Target, a NIPSNAP domain-containing protein from a Chloroflexota bacterium: MAIVHRRTFFGKPGEGDKIIALLKQGEKLFIKFGMKYKARILSDYNSGRTDRIIWEWEVSSLGQLDADMEKAMKDPKAGAEFGAWFGKLTPLITHAEVDNLAVK

Starting nanobody: QVQLQESGGGLVQAGGSLRLSCAASGSISSFLSVGWYRQAPGKLRELVAAITFQVVTKYADSVKGRFTISRDNAKNTVYLQMNSLKAEDTAVYYCNAGRPFFSGDQQYWGQGTQVTVSS

Predicted starting complex, target first:
């Protein structure tokens, strides 16, 4: 069974393109530390939800996702690199929401 | 289940110092994000300081140079050292801990501790 782990970033006005660029950088960073999933970045297409950016990962289980993240954080370089990346992202958004969706 | 409990608040004169502590009932080492927020009467809650991925990632501009956030994973405690306190720092201070980019993105909040700075 596949699960779509979806994170919706609610961007501040005008920040959507910057968020997309950072998520592309983030995808490379997560892969570098062993978190390689089938993924996509989605933005609004003419529905008026400007600056909302969706990042989806297809995972085999939520337990595997959490185990992969714990393993990544054991690498001493990971904290610094994720911290620097995350520090650029958080000022661009008001919040994020998580959905975990089963593929039927 | 993790519970967070703040301590160290109180009444202090302007120019003084306080150290806030946030004790966790479970292991805090599993949390990638720890931080302090504050809320003054009639205002929105604002981020004061945060440690994310073991790095200090944020200080509010109004507290830079005066406040220092730290964490001690062995003691399951997060600290906020507050120096050169001003009347504007009067607020309820809340501890927060979370696991960003984990499956549930779980966050936990303390109940808050009052800091009052007299002029």
């Amino acid at each position: 069974m596949a699960i779509v782990h979806r994170r919706t970033f609610f961007g501040k006005p005008g920040e959507g393109d910057k968020i997309i660029a950072l998520l592309k950088q983030g995808e490379k960073l997560f892969i570098k530390f062993g978190m390689k999933y089938k993924a996509r970045i989605l933005s609004d297409y003419n529905s008026g939800r400007t600056d909302r950016i969706i990042w989806e990962w297809e995972v085999s289980s939520l337990g595997q996702l959490d185990a992969d993240m714990e393993k990544a954080m054991k690498d001493p370089k990971a904290g610094a690199e994720f911290g620097a990346w995350f520090g650029k992202l958080t000022p661009l958004i008001t919040h994020a929401e998580v959905d975990n969706l089963a593929v039927k | 289940q993790v519970q967070l409990q703040e301590s160290g608040g109180g009444l202090v004169q302007a120019g003084g110092s306080l150290r806030l502590s946030c004790a966790a009932s479970g292991s805090i080492s599993s949390f990638l994000s720890v931080g302090w927020y504050r809320q003054a009467p009639g205002k929105l809650r604002e981020l004061v300081a945060a440690i994310t991925f073991q790095v200090v990632t944020k200080y509010a501009d109004s507290v830079k140079g005066r406040f220092t956030i730290s964490r001690d994973n062995a003691k399951n405690t997060v600290y906020l050292q507050m120096n050169s306190l001003k009347a504007e720092d009067t607020a309820v201070y809340y501890c927060n801990a979370g696991r960003p980019f984990f499956s549930g993105d779980q966050q936990y909040w303390g109940q808050g501790t009052q800091v009052t700075v007299s002029s």

The site combines greasy helical surfaces (the target's Phe30, Met69, Met73, Phe82, Trp85 and Phe86) with acidic Asp66 and Glu70 and, on neighbouring strands, Arg7 and Asn100. All structures and binding effects here are computed predictions, not experimental findings.

Numbering runs sequentially along each chain, without an antibody scheme. Changed residues always belong to the binder, and the residues they touch to the target. Each design is compared with the template, the best so far.

Design 1 changes leucine 32 to methionine in CDR1 and phenylalanine 53 to isoleucine in CDR2. Both old residues touch Met69 and Met73, and Phe53 also covers Gly79, Phe82, Gly83 and Phe86. Is this predicted to strengthen or weaken binding?

Result: Predicted to weaken it greatly, with no reliable pose. Isoleucine may be too small to replace the ring, though either change could be responsible.

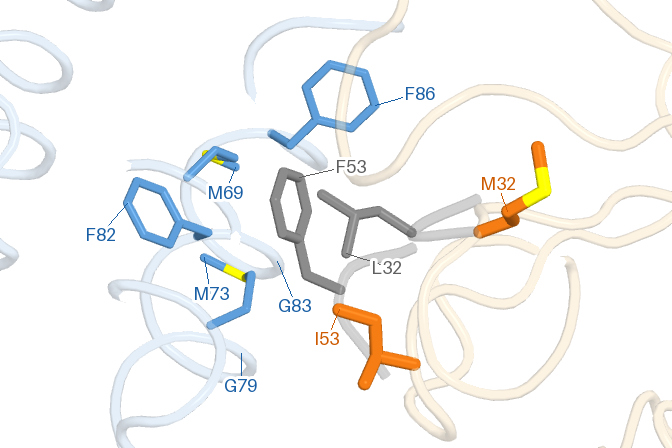
Positions 32 and 53 by target Met69, Met73 and Phe86, overlaid on the template's pose, with old side chains gray, new ones orange and target residues blue. Throughout, dashed lines are the polar contacts of just the one model drawn; the discussion ignores those that don't recur across predictions.

Design 2 changes leucine 32 to isoleucine, threonine 57 to isoleucine and, in CDR3, phenylalanine 101 to leucine and phenylalanine 102 to tryptophan. Leu32 meets the methionines and Thr57 grazes Gly83. Phe101 sits against Arg7, Phe30, Trp85 and Phe86, and Phe102 against Asp66, Met69 and Glu70. Is this expected to enhance or reduce affinity?

Result: Expected to reduce it sharply, leaving the placement uncertain. Every new side chain is hydrophobic, so shape probably matters as well as greasiness.

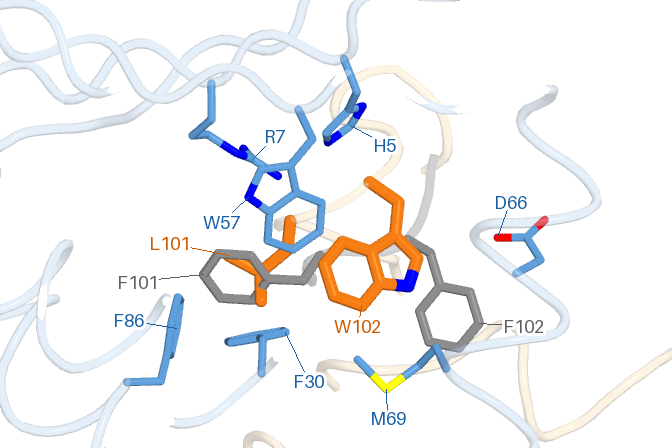
Leu101 and Trp102 near target Arg7, Phe30 and Asp66.

Design 3 changes leucine 32 to threonine, threonine 52 to alanine, phenylalanine 53 to leucine and phenylalanine 102 to asparagine. Together the old residues cover Met69, Met73, Phe86 and their neighbours. Is this bad news for binding?

Result: Yes, predicted binding suffers badly, and no dependable pose emerges. Each side chain shrinks, plausibly leaving too little packing.

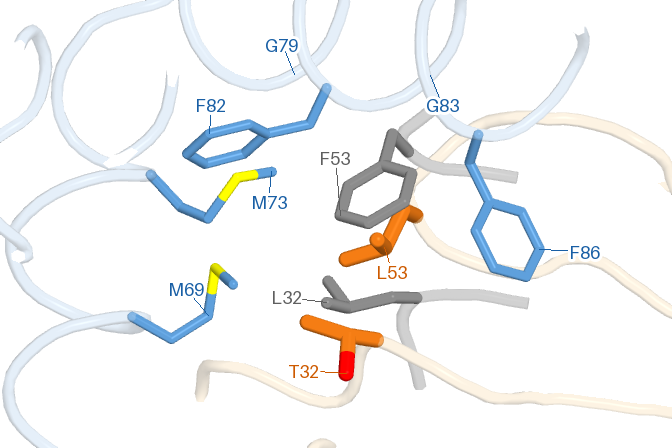
Thr32 and Leu53 near target Met69, Met73 and Phe86.

Design 4 changes proline 100 to isoleucine. This CDR3 proline only brushes Met69. Is the variant predicted to be the better binder?

Result: No, predicted worse, with an uncertain pose. So slight a contact explains little; proline's rigidity may support this version of the loop.

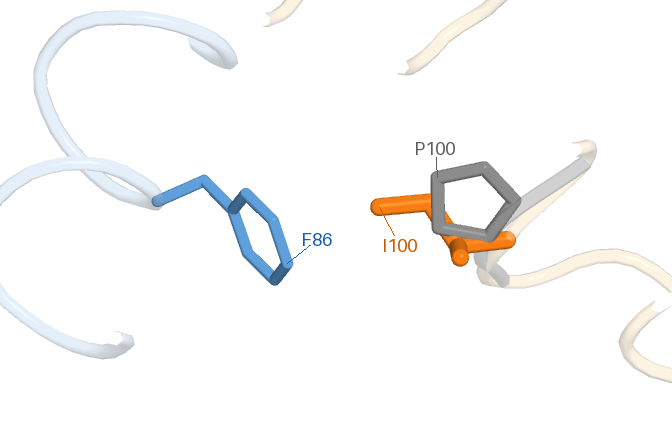
Proline 100 to isoleucine, beside target Phe86.

Design 5 changes threonine 52 to serine and serine 103 to isoleucine. Thr52 touches Phe86, while Ser103 rests on Leu62 and hydrogen-bonds to Asp66 and Asn100. Should predicted binding strengthen or weaken?

Result: It weakens greatly, without a trustworthy pose. Isoleucine lacks the hydroxyl that bonds to Asp66, one possible cause.

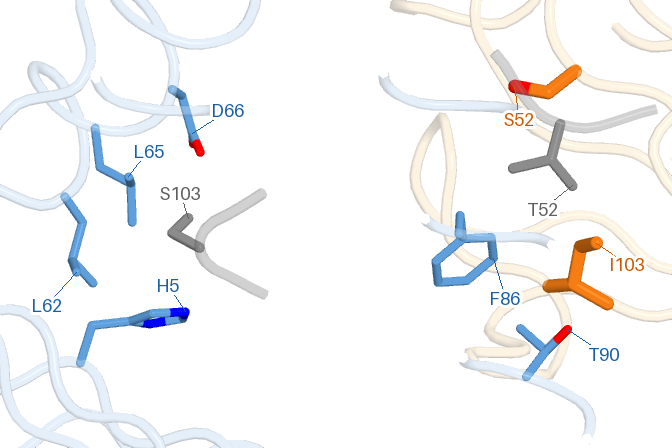
Ser52 and Ile103 by target Phe86 and Asp66, overlaid on the template's pose.

Design 6 changes phenylalanine 101 to glutamate, removing the ring from among Arg7, Phe30, Trp85 and Phe86. Is this expected to be affinity-enhancing or affinity-reducing?

Result: Expected to be strongly reducing, with no convincing pose. Despite the target's nearby Arg7, this aromatic pocket apparently needs a closely fitting nonpolar occupant.

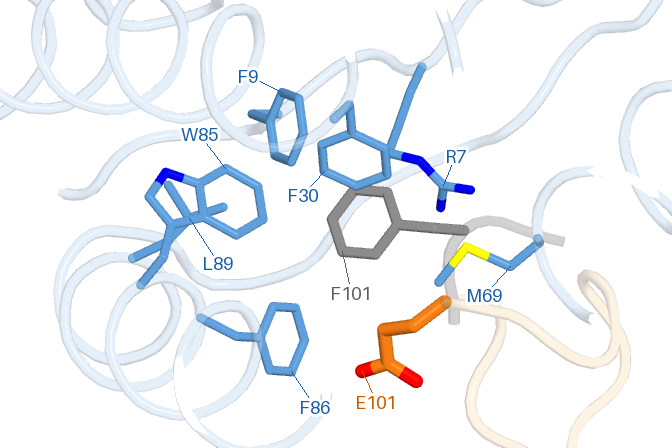
Glu101 by target Arg7, Phe30, Trp85 and Phe86, overlaid on the template's pose.

Design 7 changes arginine 99 to histidine and serine 103 to tyrosine. Arg99 forms a salt bridge with Glu70, and Ser103 bonds to Asp66 and Asn100. Does this spell trouble for binding?

Result: Yes, predicted binding suffers, and the pose is unresolved. Mostly neutral histidine may forfeit the bridge, and tyrosine may crowd serine's niche.

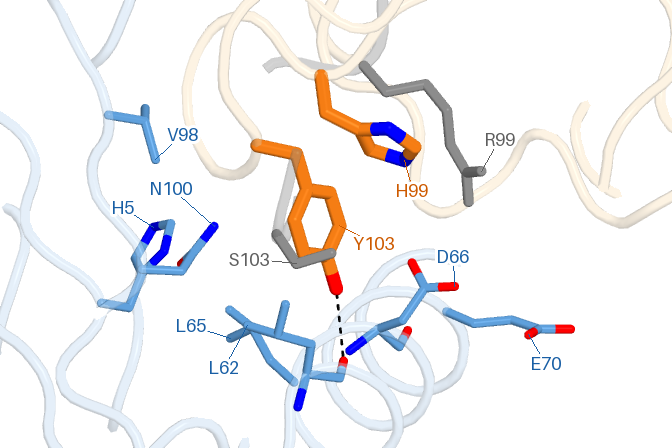
His99 and Tyr103 near target Asp66, Glu70 and Asn100.

Design 8 changes threonine 52 to tyrosine, glycine 98 to lysine, proline 100 to isoleucine and phenylalanine 102 to arginine. Thr52 touches Phe86, Gly98 has no lasting contact, Pro100 grazes Met69, and Phe102 lies over Asp66, Met69 and Glu70. Is this predicted to be the better binder?

Result: Yes, predicted better, and it becomes the template. The pose shifts, moving binder Leu32 from the methionines to Phe86. Tyr52 meets Phe86, Lys98 stays free, and Ile100 touches Met69 while its backbone bonds to Arg7. Arg102 reaches Leu62 and forms a salt bridge with Asp66. That charge pairing plausibly helps, but no change is isolated. Ile100, unfavourable alone, is carried along.

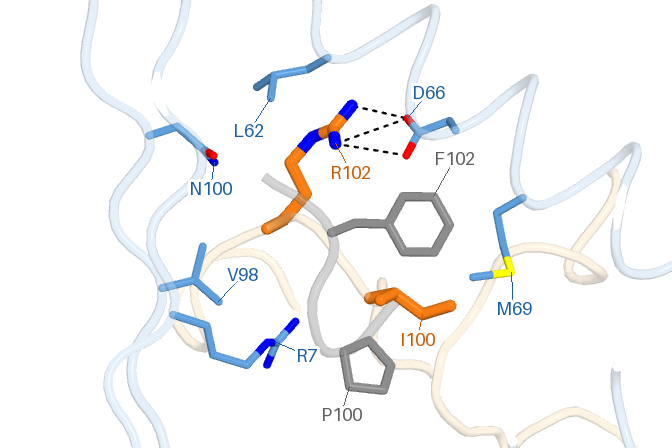
Ile100 and Arg102 near target Arg7, Asp66 and Met69, with the old binder overlaid on the new pose.

Design 9 changes serine 29 to valine in CDR1 and phenylalanine 101 to aspartate. Ser29 skims Glu70 and Met73. Phe101 now touches His5, Met35, Trp57, Leu65 and Met69, with a backbone bond to Asn100. Is binding predicted to strengthen or weaken?

Result: Predicted to weaken greatly, with no reliable placement. Burying a charge in these mostly greasy surroundings is the likelier cost.

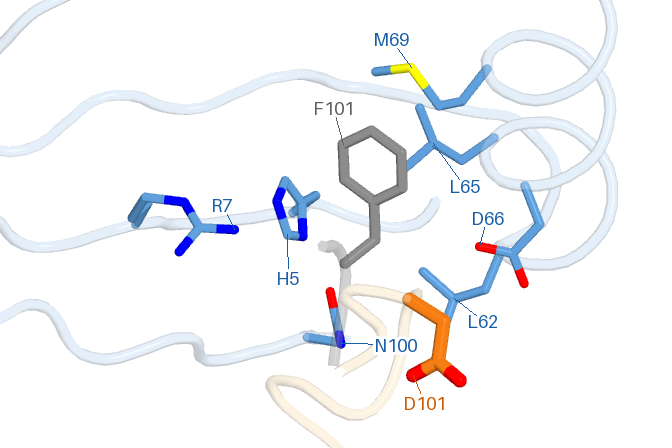
Asp101 by target His5, Leu65 and Met69, overlaid on the template's pose.

Design 10 changes phenylalanine 101 to tyrosine and arginine 102 to lysine. Phe101 nestles by Leu65 and Met69, and Arg102 pairs with Asp66. Is affinity expected to rise or fall?

Result: Expected to fall steeply, and the pose is uncertain. Both changes are conservative, but an added hydroxyl may fit poorly, or lysine may not reproduce arginine's bonding geometry.

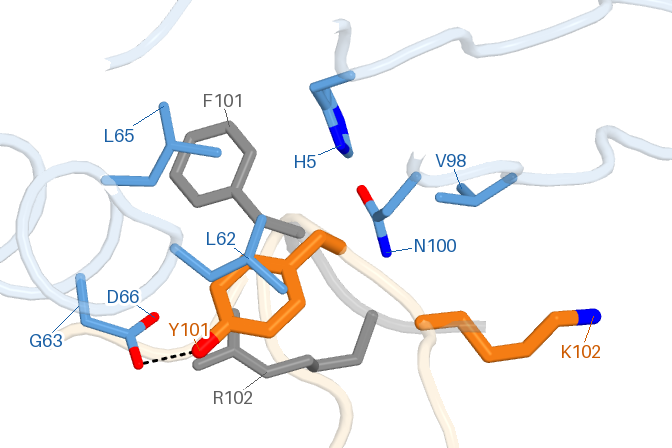
Tyr101 and Lys102 near target His5, Leu65 and Asp66.

Design 11 changes leucine 32 to asparagine. In this template the leucine leans on Phe86. Is that bad news for binding?

Result: No, good news: predicted binding rises greatly, making this the template. Asn32 touches Met73 and the pose shifts again. Binder Tyr52, Phe53 and Val55 gain Gly87, Gly79 and Ala80 respectively, while the Arg99 bridge to Asp66 and the Ile100 bond to Arg7 disappear. The gain may come from CDR2 settling along the helix more than from asparagine's own contact.

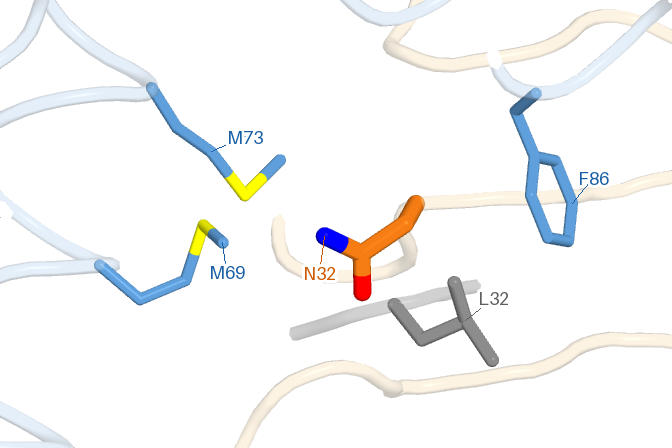
Leucine 32 to asparagine, near target Met69, Met73 and Phe86.

Design 12 changes serine 29 to arginine, serine 30 to leucine, phenylalanine 101 to tyrosine and serine 103 to asparagine. The CDR1 serines graze Met73, Phe101 is back in the aromatic pocket, and Ser103 bonds to Asp66 and Asn100. Is this predicted to bind better?

Result: No, predicted far worse, without a dependable pose. Disturbing the close fits at 101 and 103 is a plausible cause.

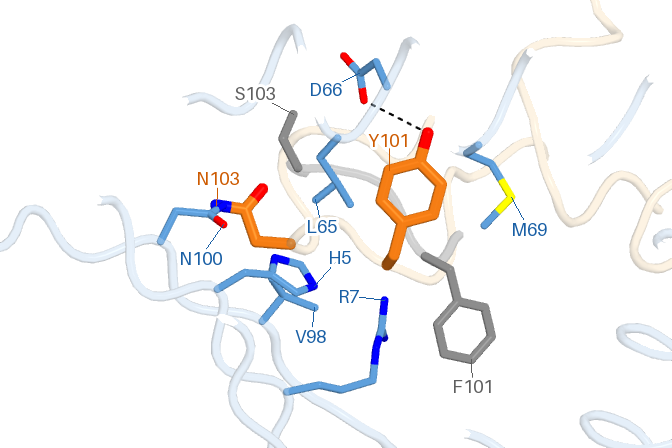
Tyr101 and Asn103 near target Arg7, Asp66 and Asn100.

Design 13 changes phenylalanine 53 to tryptophan and glycine 104 to threonine. Phe53 covers Gly79, Phe82, Gly83 and Phe86, while Gly104 in CDR3 has no lasting partner. Is this predicted to strengthen or weaken binding?

Result: Predicted to strengthen it, so both changes enter the template. Trp53 keeps those contacts and adds Met73, and Thr104 brushes Asn100. Binder Phe101 loses Met69, and Arg102 loses a backbone bond to His5. The target's glycines probably leave room for the broader ring, though threonine may contribute too.

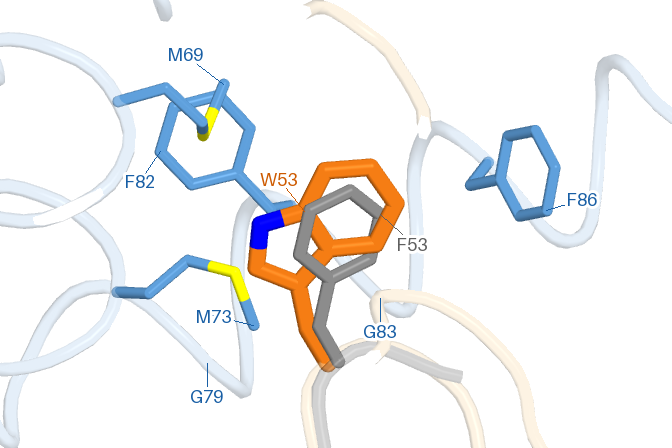
Phenylalanine 53 to tryptophan, against target Met73, Gly79, Phe82, Gly83 and Phe86.

Design 14 changes tryptophan 53 to threonine, valine 56 to tyrosine, phenylalanine 101 to glutamate and arginine 102 to histidine. Trp53 spans Met73 to Phe86, Val56 touches Ala80, Gly83 and Ala84, and Phe101 fills its pocket. Arg102 now touches Asp66 and Met69, pairs with Glu70 and bonds to Arg7 through the backbone. Is this expected to enhance or reduce affinity?

Result: Expected to reduce it sharply, with no settled pose. Losing both rings and the positive charge probably strips away the main anchors.

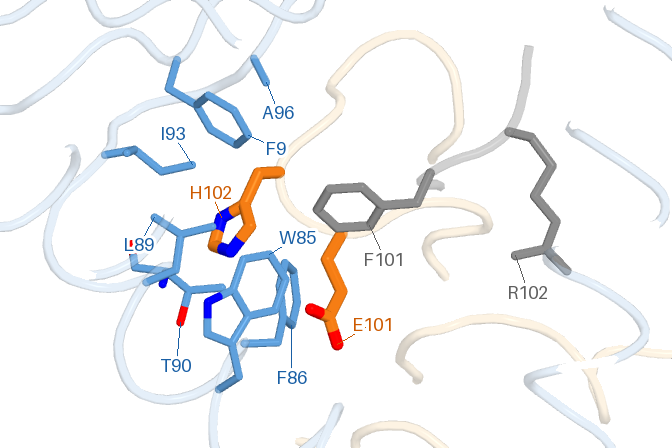
Glu101 and His102 by target Phe9, Trp85 and Phe86, overlaid on the template's pose.

Design 15 changes serine 29 to arginine and phenylalanine 101 to leucine. Ser29 grazes Met73, and Phe101 meets Arg7, Phe30, Trp85 and Phe86. Is this bad news for binding?

Result: Yes, predicted binding suffers badly. Arg29 finds no steady partner, and Leu101 keeps the other contacts but misses Phe86, suggesting it underfills the pocket.

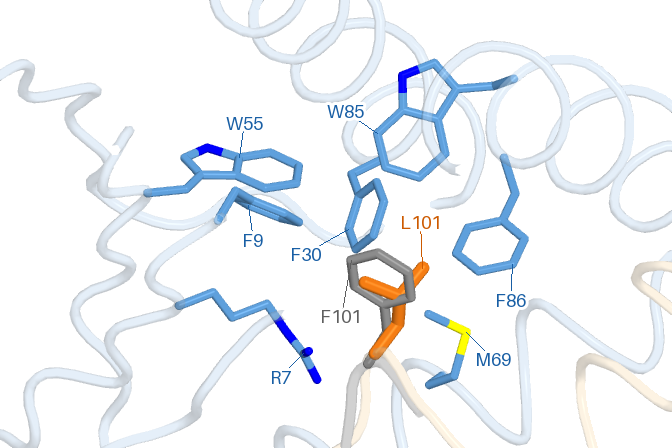
Leu101 among target Arg7, Phe30, Trp85 and Phe86.

Design 16 changes valine 56 to isoleucine, lysine 58 to arginine, phenylalanine 101 to arginine and arginine 102 to phenylalanine. Val56 lies by Ala80 and Ala84, Lys58 skims Gly87 and Pro91, Phe101 occupies the pocket, and Arg102 pairs with Glu70. Is this predicted to be the better binder?

Result: No, predicted far worse, with no credible pose. The swap likely mismatches both sites, sending charge toward aromatics and a ring toward acids.

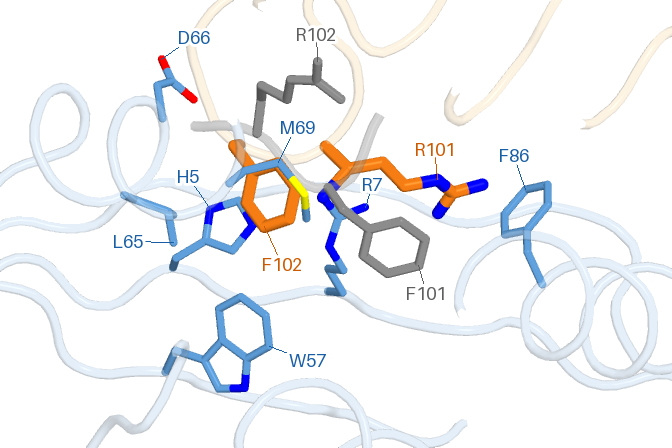
Arg101 and Phe102 near target Arg7, Asp66 and Phe86.

Design 17 changes tyrosine 52 to arginine, tryptophan 53 to glutamine, phenylalanine 101 to asparagine and arginine 102 to phenylalanine. Tyr52 lies along Gly83, Phe86 and Gly87 and hydrogen-bonds to Thr90. The others hold the neighbouring helical surface, the pocket and Glu70. Should predicted binding strengthen or weaken?

Result: It weakens greatly, in a different pose. Arg52 pairs with Asp66 and Glu70, Gln53 bonds to Asp66 and Asn100, and Asn101 touches Met69. Phe102 enters the greasy patch around Phe30, Phe82 and Phe86. These new contacts apparently cannot replace the old arrangement.

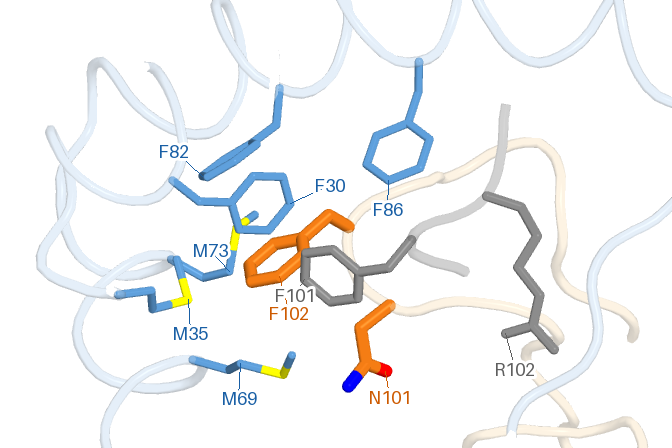
Asn101 and Phe102 near target Phe30, Met69 and Phe86, with the old binder overlaid on the new pose.

Design 18 changes asparagine 32 to leucine, glutamine 54 to glycine, valine 56 to isoleucine and arginine 102 to phenylalanine. Asn32 touches Met73 and Gln54 grazes it, Val56 meets Ala80, Gly83 and Ala84, and Arg102 pairs with Glu70. Is affinity expected to rise or fall?

Result: Expected to fall steeply. Leu32 only brushes Met69, Ile56 keeps just Gly83, and Gly54 and Phe102 have no lasting contacts. Binder Tyr52 loses Thr90 and Val55 loses Ala80, suggesting that both CDR2 and CDR3 loosen.

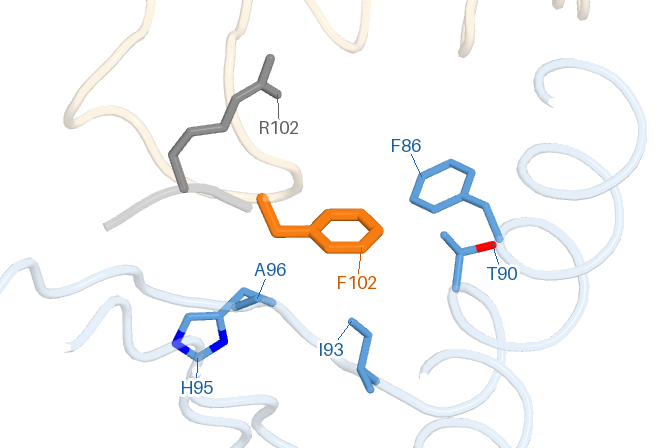
Phe102 near target Phe86, Thr90 and Ile93, with the old binder overlaid on the new pose.

The best overall is design 13, which carries Asn32, Tyr52, Trp53, Lys98, Ile100, Arg102 and Thr104. It has a confidently modelled interface and is predicted to bind far better than the start.

Final nanobody: QVQLQESGGGLVQAGGSLRLSCAASGSISSFNSVGWYRQAPGKLRELVAAIYWQVVTKYADSVKGRFTISRDNAKNTVYLQMNSLKAEDTAVYYCNAKRIFRSTDQQYWGQGTQVTVSS

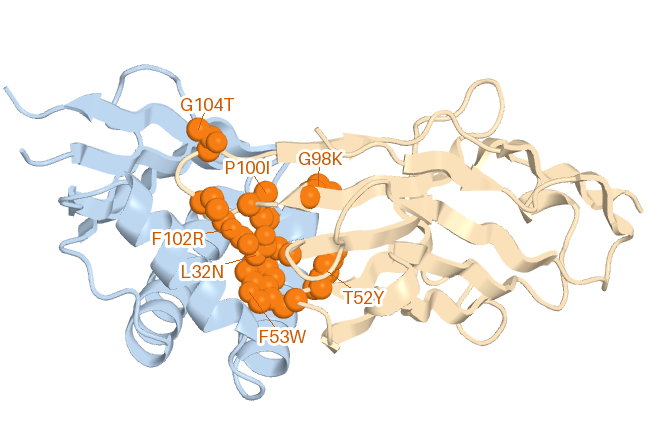
The final complex, with the target pale blue, the binder pale orange and side chains that differ from the start as orange spheres.

The predictions favor a binder with phenylalanine at 101, set among the target's Arg7, Phe30, Trp85 and Phe86. Every design replacing it fares far worse, although only glutamate is tried alone. Along the target's glycine-bearing helix, they favor broad aromatics at binder positions 52 and 53, with compact valines retained at 55 and 56. Asparagine in place of leucine at 32 is the clearest individual gain, in the template where it is tried.

The polar edge is best matched by binder Arg102 pairing with Glu70, small Ser103 bonding to Asp66 and Asn100, and the unchanged Asp105 pairing with Arg7. The predictions argue against charge at 101, smaller side chains at 53, bulk at 103 and a return to phenylalanine at 102, though most of that evidence comes from combined changes.